Designing a minibinder for a bacterial MGMT family protein

A tryptophan sits on one helix of our target, a bacterial MGMT family protein, with a histidine one turn away. The site runs from this pair across a neighboring helix to the target's N-terminal loop. The binder is a helical protein of 91 residues.

Target: MYSLNLKRKGNCFEEVYKVVRNIPEGKVMTYGQISRILGISPRTVGWALHSNKDPVNVPCHRVVNKDGRIAPGYVFGGQGEQRMKLISEGIEFIDDCHVNKSFIVC

Starting binder: GEEEEEEEFSEREIEILQNAHEMVAIRYGLPESVEEAVRLLQRNAPHVRKDLRELVKIMETGDPEDSAAMEKAMPIYMRMVEKARKAAENQ

Backbone model:
């Protein structure tokens, strides 16, 4: 008998999208913060964000790694597109691919 | 030893199967829920155990931000489900 050890029986990718929908414009979250909120691995968060088909309503561009690094393979137009979206929202970068950590939500 | 018994999928393997299922369902649609698919795979595990090891390797070592890992993983998962459906039909 196998055990389905689901944190919330059902679609955990949708739970990632629910959290991401609530990230305010002008802020970012990390994979680790979402992982801790949902009790799932940061890799699962990554798979969910890469699978997102609704970037208008699920702003996955607002998710960065613990160092503020934007995704090298951002699925909706590449790293430059993620950067431009964040800049248009008022995010400041410390170099080409790292946001200033002051923009990470608490 | 004992007769070969079908071992239950580990918690790690179940997590991998859940993630793969959701990836494929979002991209292509699947008729089974994740719970239904995992049960089907578990009941037919001898037919898919080799594929499961391959899937685990890709998803544990691949970069989620890299399309290549996802593109490799999805066909493996789809093949697993198809094998398990066929095995269930022959029972």
């Amino acid at each position: 008998m196998y055990s389905l050890n689901l944190k919330r029986k059902g679609n955990c990718f949708e739970e990632v999208y629910k959290v991401v929908r609530n990230i305010p414009e002008g802020k970012v979250m990390t994979y680790g913060q979402i992982s801790r909120i949902l009790g799932i691995s940061p890799r699962t968060v990554g798979w969910a964000l890469h699978s997102n088909k609704d970037p208008v309503n699920v702003p996955c561009h607002r998710v960065v790694n613990k160092d503020g690094r934007i995704a090298p393979g951002y699925v909706f137009g590449g790293q430059g597109e993620q950067r431009m979206k964040l800049i248009s929202e008022g995010i400041e970068f410390i170099d080409d691919c790292h946001v200033n950590k002051s923009f990470i939500v608490c | 030893g004992e007769e070969e018994e079908e071992e239950e999928f580990s918690e790690r393997e179940i997590e991998i199967l859940q993630n793969a299922h959701e990836m494929v369902a979002i991209r292509y649609g699947l008729p089974e829920s994740v719970e239904e698919a995992v049960r089907l795979l578990q009941r037919n595990a001898p037919h898919v155990r080799k594929d499961l090891r391959e899937l685990v390797k890709i998803m544990e070592t691949g970069d989620p931000e890299d399309s290549a890992a996802m593109e490799k993983a999805m066909p493996i998962y789809m093949r697993m489900v198809e094998k398990a459906r066929k095995a269930a039909e022959n029972q």

All structures and binding changes here are computed by a model, and none is measured. Mutations are always in the binder, and each mutant is built on and compared with the current lead, the best design so far.

Q: What does E22Y+P64T+S67A do? Glu22 in helix 1 hydrogen-bonds to the backbone of target Cys12 and Phe13. Loop residue Pro64 rests on target Arg43, Gly46 and Trp47, and Ser67 in helix 3 hydrogen-bonds to target His50.

A: It is predicted to bind worse. Tyr22 bonds to the target's Gly10 backbone instead, Thr64 leaves the tryptophan, and Ala67 only grazes the histidine. Any of these losses could contribute.

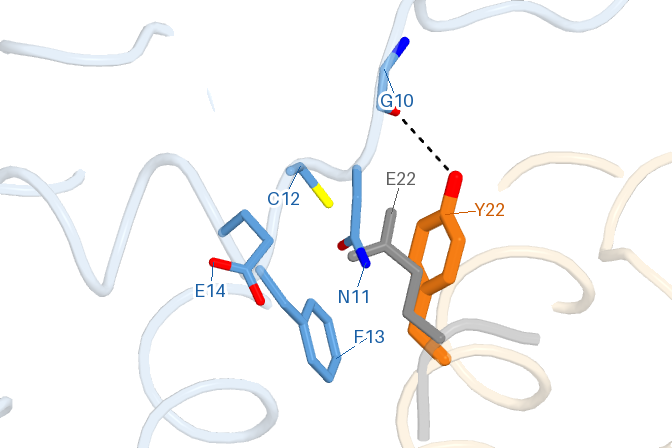
E22Y beside target Gly10 to Glu14, with the old side chain gray, the new one orange and target residues blue. Only one of the repeated predictions is pictured each time, with dashes for its possible hydrogen bonds; the text goes by what most predictions agree on, which may be fewer bonds.

Q: How about M23V+P64M+D66H? Met23 in helix 1 lies against target Phe13 and Trp47, Pro64 also touches Trp47, and nearby Asp66 brushes target His50.

A: Computed binding falls sharply, and the model cannot place the binder with confidence. Changing two of the tryptophan's partners at once may be too disruptive.

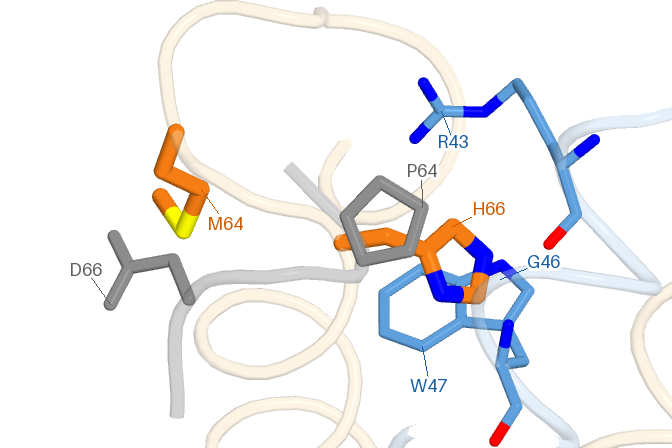
D66H and P64M, overlaid on the earlier pose, with target Arg43, Gly46 and Trp47.

Q: What happens with Q18M? Gln18, in helix 1, rests against target Leu6.

A: This is predicted to be advantageous and becomes the current lead. Met18 lies against target Arg8, where its flexible, nonpolar side chain probably suits the arginine's hydrocarbon stem.

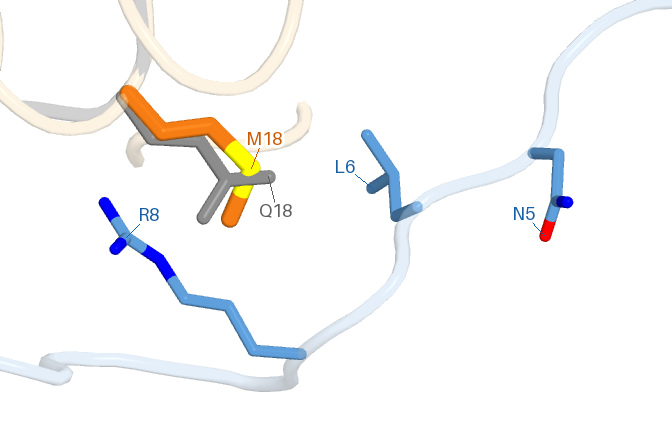
Q18M with target Asn5, Leu6 and Arg8.

Q: What about E15N+E65F+S67N+M70F? Glu15 in helix 1 hydrogen-bonds to target Ser41 and Thr44, and loop residue Glu65 to target Tyr31. Ser67 and Met70, in helix 3, both contact target His50.

A: Computed binding goes up, and all four mutations carry forward. Phe65 settles against target Tyr31, Gly46, Ala71 and Gly73, while Phe70 covers target Trp47, His50 and Ser51. Asn15 hydrogen-bonds to target Arg8, and Asn67 to His50. Broad rings plausibly fit these aromatic and small residues, though no single mutation can take the credit.

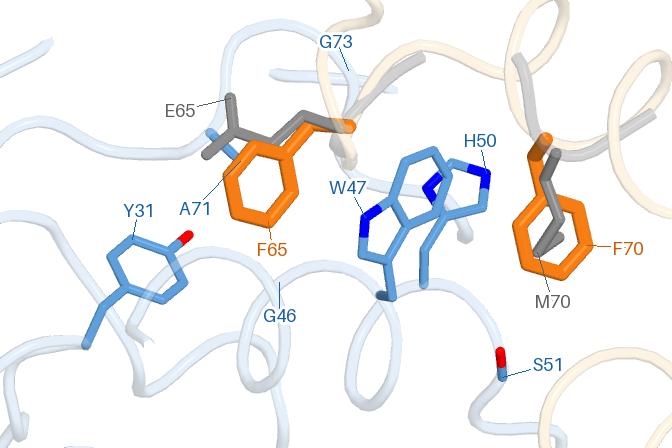
E65F and M70F with target residues including Tyr31, Trp47 and His50.

Q: How does M18Q+V34Q+G62A+N67D fare? Met18 touches target Arg8, and Val34 in helix 2 touches target Gly10. The loop backbone at Gly62 bonds to target Arg43, and Asn67 to target His50.

A: It is predicted to weaken binding. Ala62 and Asp67 keep those bonds, but both glutamines make little or no contact. Target Arg8 also loses its polar links to binder Asn15, Asn19 and Glu22, suggesting a looser hold on the N-terminal loop.

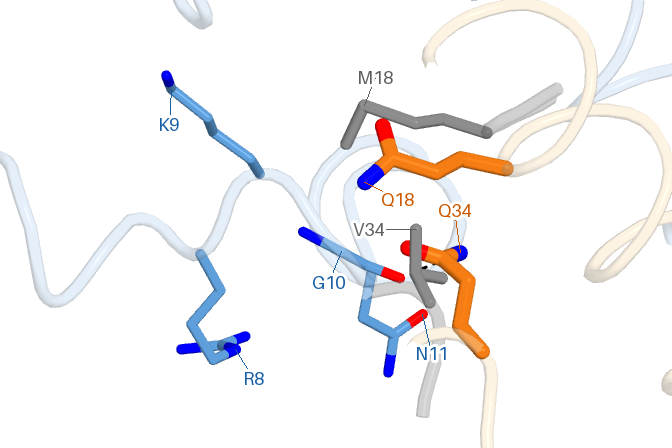
V34Q and M18Q with target Arg8 to Asn11.

Q: What does E22L do alone? In the current lead, Glu22 forms a salt bridge with target Arg8 as well as bonding to the backbone of target Cys12 and Phe13.

A: It is predicted to be very damaging, and no reliable pose emerges. Leucine is similar in size but has no charge or hydrogen-bond acceptor in its side chain, so it probably leaves those target groups without a partner.

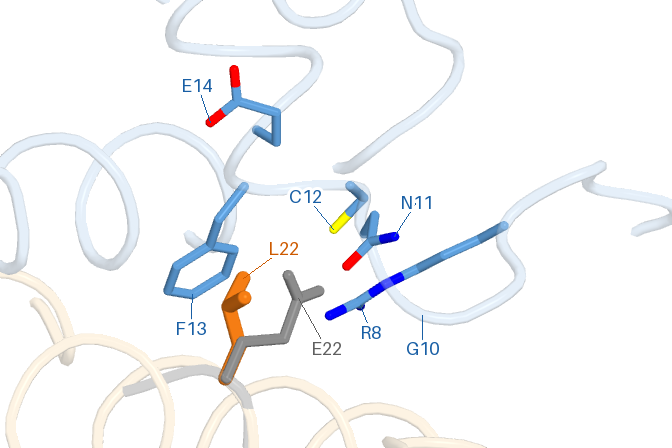
E22L, overlaid on the earlier pose, with target Arg8 and Gly10 to Glu14.

Q: And E11R+N15D+M59T+F70W? Glu11 in helix 1 grazes target Leu4, and Asn15 bonds to target Arg8. Met59 in helix 2 and Phe70 both lean on target Trp47, with the Met59 backbone bonding to target Arg43.

A: The mutant is predicted to bind much worse. Arg11 and Asp15 find no stable partner. Thr59 and Trp70 still reach Trp47, but the binder shifts and its Glu22 loses the backbone bonds. Reshaping the surface around the tryptophan may pull helix 1 out of position.

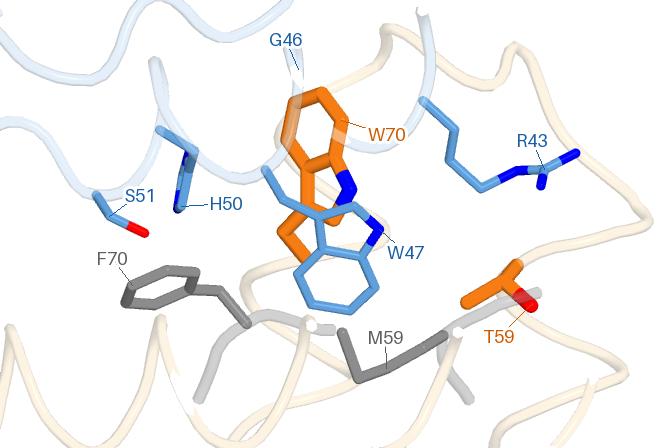
F70W and M59T with target Arg43, Gly46, Trp47, His50 and Ser51.

Q: What comes of E35G+E60K+F70H? In helix 2, Glu35 skims target Gly10 and the Glu60 backbone bonds to target Arg43. Phe70 covers target Trp47, His50 and Ser51.

A: Computed binding goes down. Gly35 loses touch, Lys60 hardly meets Arg43, His70 no longer reaches Ser51, and the polar links to target Arg8 disappear. Lysine may be unwelcome near an arginine, and glycine may loosen the helix.

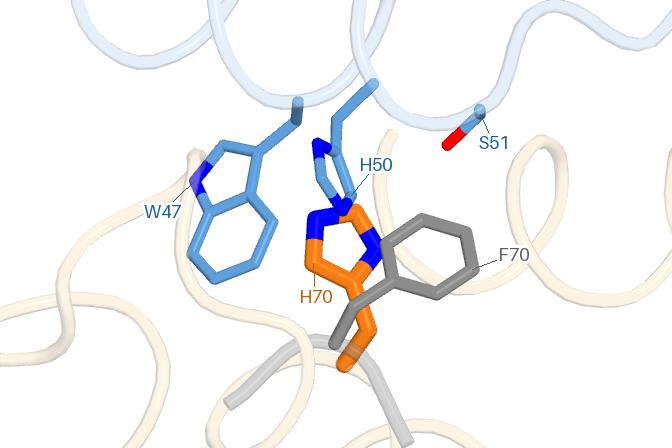
F70H with target Trp47, His50 and Ser51.

Q: What about N19Y+M59V+P64M? Asn19 in helix 1 bonds to target Arg8 and Thr44 and touches target Phe13. Met59 and Pro64 both contact target Arg43 and Trp47.

A: This is predicted to weaken binding severely, leaving the binder's position uncertain. Tyrosine may be too bulky for the asparagine's space, and the loop also loses proline's rigidity.

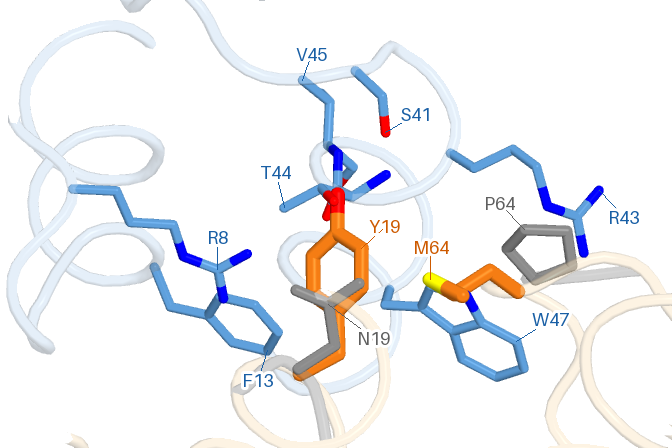
N19Y and P64M, overlaid on the earlier pose, with target residues including Phe13, Thr44 and Trp47.

Q: How does N19D+Q42F+G62A fare? Asn19 bonds to target Arg8 and Thr44, Gln42 in helix 2 has no lasting contact, and the Gly62 backbone bonds to target Arg43.

A: It is predicted to strengthen binding and becomes the current lead. Asp19 keeps the Thr44 bond and forms a salt bridge with Arg8, Phe42 meets target Tyr2 and Leu4, and Ala62 preserves the backbone bond. Adding charge without changing shape is an appealing explanation, but it is not tested alone.

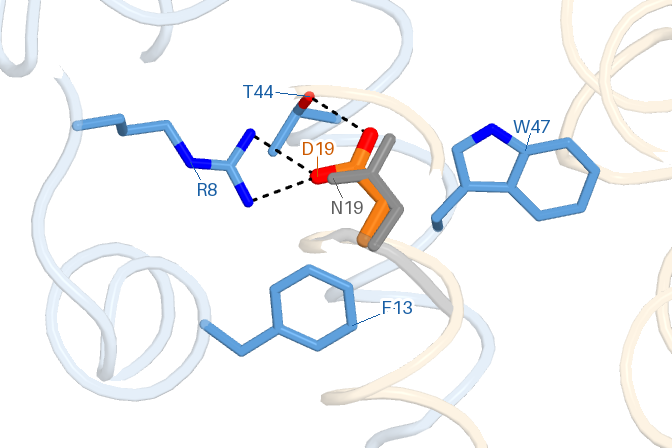
N19D with target Arg8, Phe13, Thr44 and Trp47.

Q: What does E22V do? Glu22 now shares target Arg8 with binder Asp19 and still bonds to the backbone of target Cys12 and Phe13.

A: Computed binding drops steeply, with no trustworthy pose. Like leucine, valine cannot make these polar contacts, and the neighboring aspartate apparently cannot compensate.

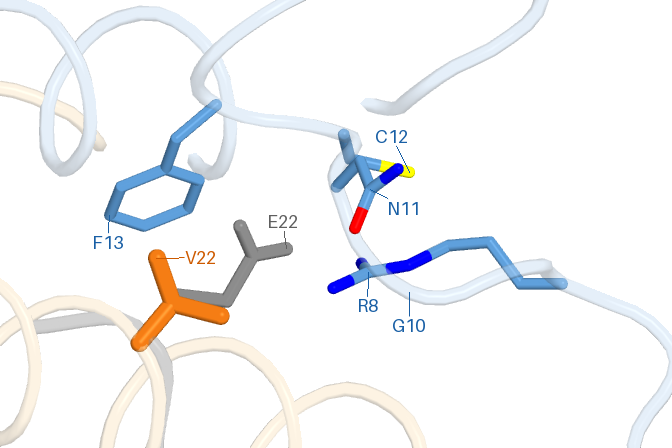
E22V, overlaid on the earlier pose, with target Arg8 and Gly10 to Phe13.

Q: And E11R+E22I+P64G+D66N? Glu11 now pairs with target Lys7, and Glu22 with target Arg8. Pro64 rests on target Trp47, and Asp66 grazes target His50.

A: The combination is predicted to be highly damaging, and the model settles on no clear arrangement. Losing Glu22 could suffice, though a charge reversal beside the lysine and a floppier loop may add to the cost.

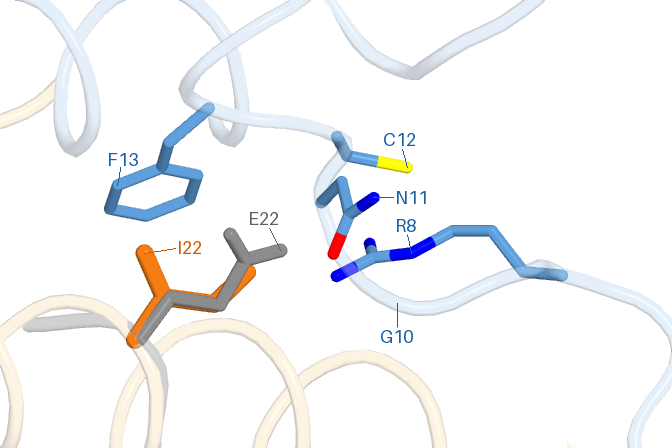
E22I, overlaid on the earlier pose, with target Arg8 and Gly10 to Phe13.

Q: What happens with E22Y+R39I+F65Q+F70V? Glu22 holds target Arg8, Cys12 and Phe13, and Arg39 in helix 2 bonds to the target's Leu4 backbone. Phe65 and Phe70 lie against target Tyr31 and Trp47, respectively.

A: It is predicted to bind far worse. Tyr22 again bonds to target Gly10 in place of the glutamate's partners, and Ile39 scarcely reaches Leu4. Gln65 gains a backbone bond to target Gly73, but both it and Val70 cover less of the target. The losses probably accumulate.

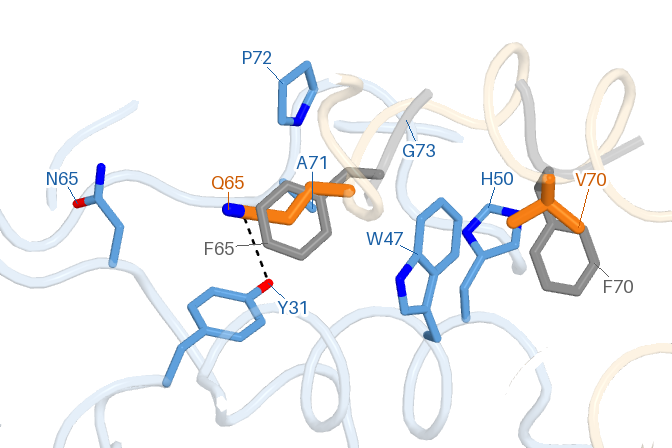
F65Q and F70V with target residues including Tyr31, Trp47, His50 and Gly73.

Q: How about N15Q+E22A+I58L? Asn15 now only brushes target Arg8, Glu22 bonds to Arg8 and the target backbone, and Ile58 in helix 2 has no regular target contact.

A: Computed binding goes down a long way. Gln15 grazes target Thr44, and Leu58 stays out of contact. Ala22 merely touches target Phe13, and binder Asp19 loses its salt bridge too. The missing glutamate is the likeliest cause.

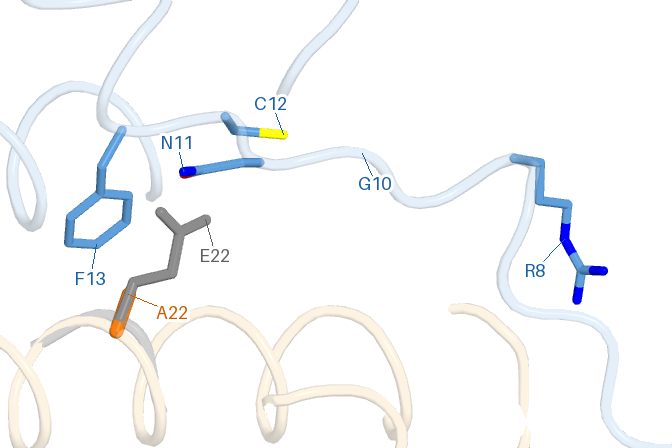
E22A with target Arg8 and Gly10 to Phe13.

Q: What does F42L do? Phe42 rests on target Tyr2 and Leu4.

A: It is predicted to be tolerated, with essentially no change, so the current lead keeps Phe42. Leu42 only skims Leu4, while binder Met18 picks up target Leu6. The ring's contacts at this edge seem dispensable.

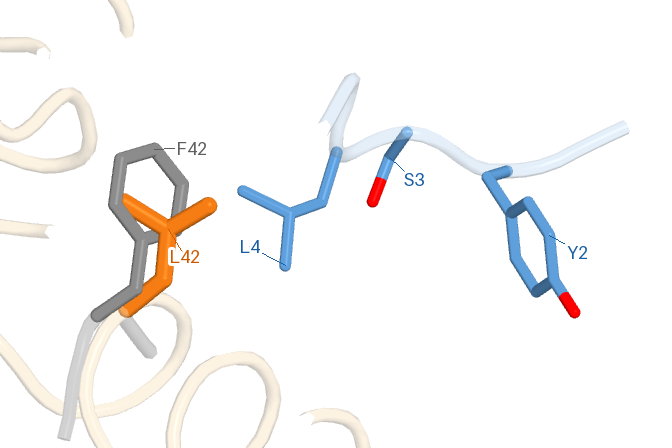
F42L with target Tyr2, Ser3 and Leu4.

Q: What about I14R+M23V+R39A? Ile14 in helix 1 and Arg39 both contact target Leu4, and Met23 touches target Phe13 and Trp47.

A: This is predicted to weaken binding greatly. Arg14 and Ala39 make only glancing contacts. Val23 still meets both rings, but binder Glu22 loses its bond to target Cys12. Losing the hold on Leu4 may matter, as may the shorter side chain at 23.

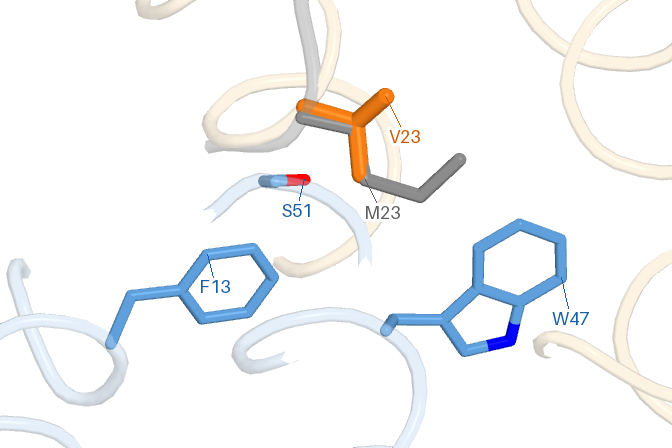
M23V with target Phe13, Trp47 and Ser51.

The best design overall carries E15N+Q18M+N19D+Q42F+G62A+E65F+S67N+M70F. It has a confidently modelled interface and is predicted to bind far better than the start.

Final binder: GEEEEEEEFSEREINILMDAHEMVAIRYGLPESVEEAVRLLFRNAPHVRKDLRELVKIMETADPFDNAAFEKAMPIYMRMVEKARKAAENQ

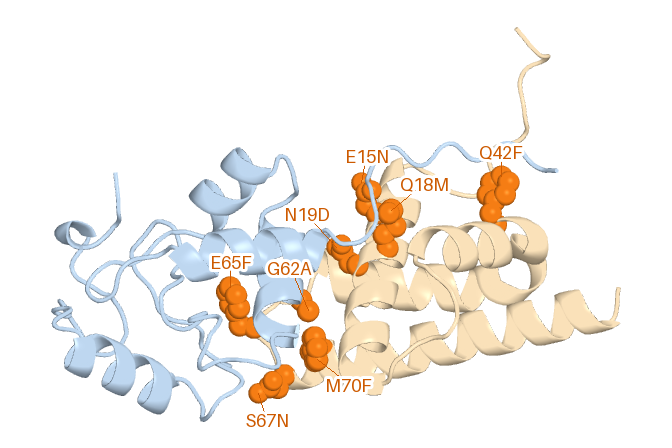
The final complex, with the target pale blue, the binder pale orange and side chains that differ from the start as orange spheres.

So what does this target want? The predictions most clearly favor glutamate at binder position 22, pairing with target Arg8 and the backbone of target Cys12 and Phe13. Around the same arginine they favor methionine at 18 and, less certainly, aspartate at 19.

Along the target's Trp47 helix, the favored binder has nonpolar Met23, Met59 and Pro64, phenylalanines at 65 and 70, and a hydrogen-bonding side chain at 67 for target His50. Binder Ile14 and Arg39 hold target Leu4. Evidence for these positions comes from combined mutations, so it is softer. Position 42 accepts phenylalanine or leucine.

Above all, the predictions argue against a hydrophobic or aromatic replacement for Glu22. They also discourage replacing Pro64 or adding positive charge near the target's lysines and arginines.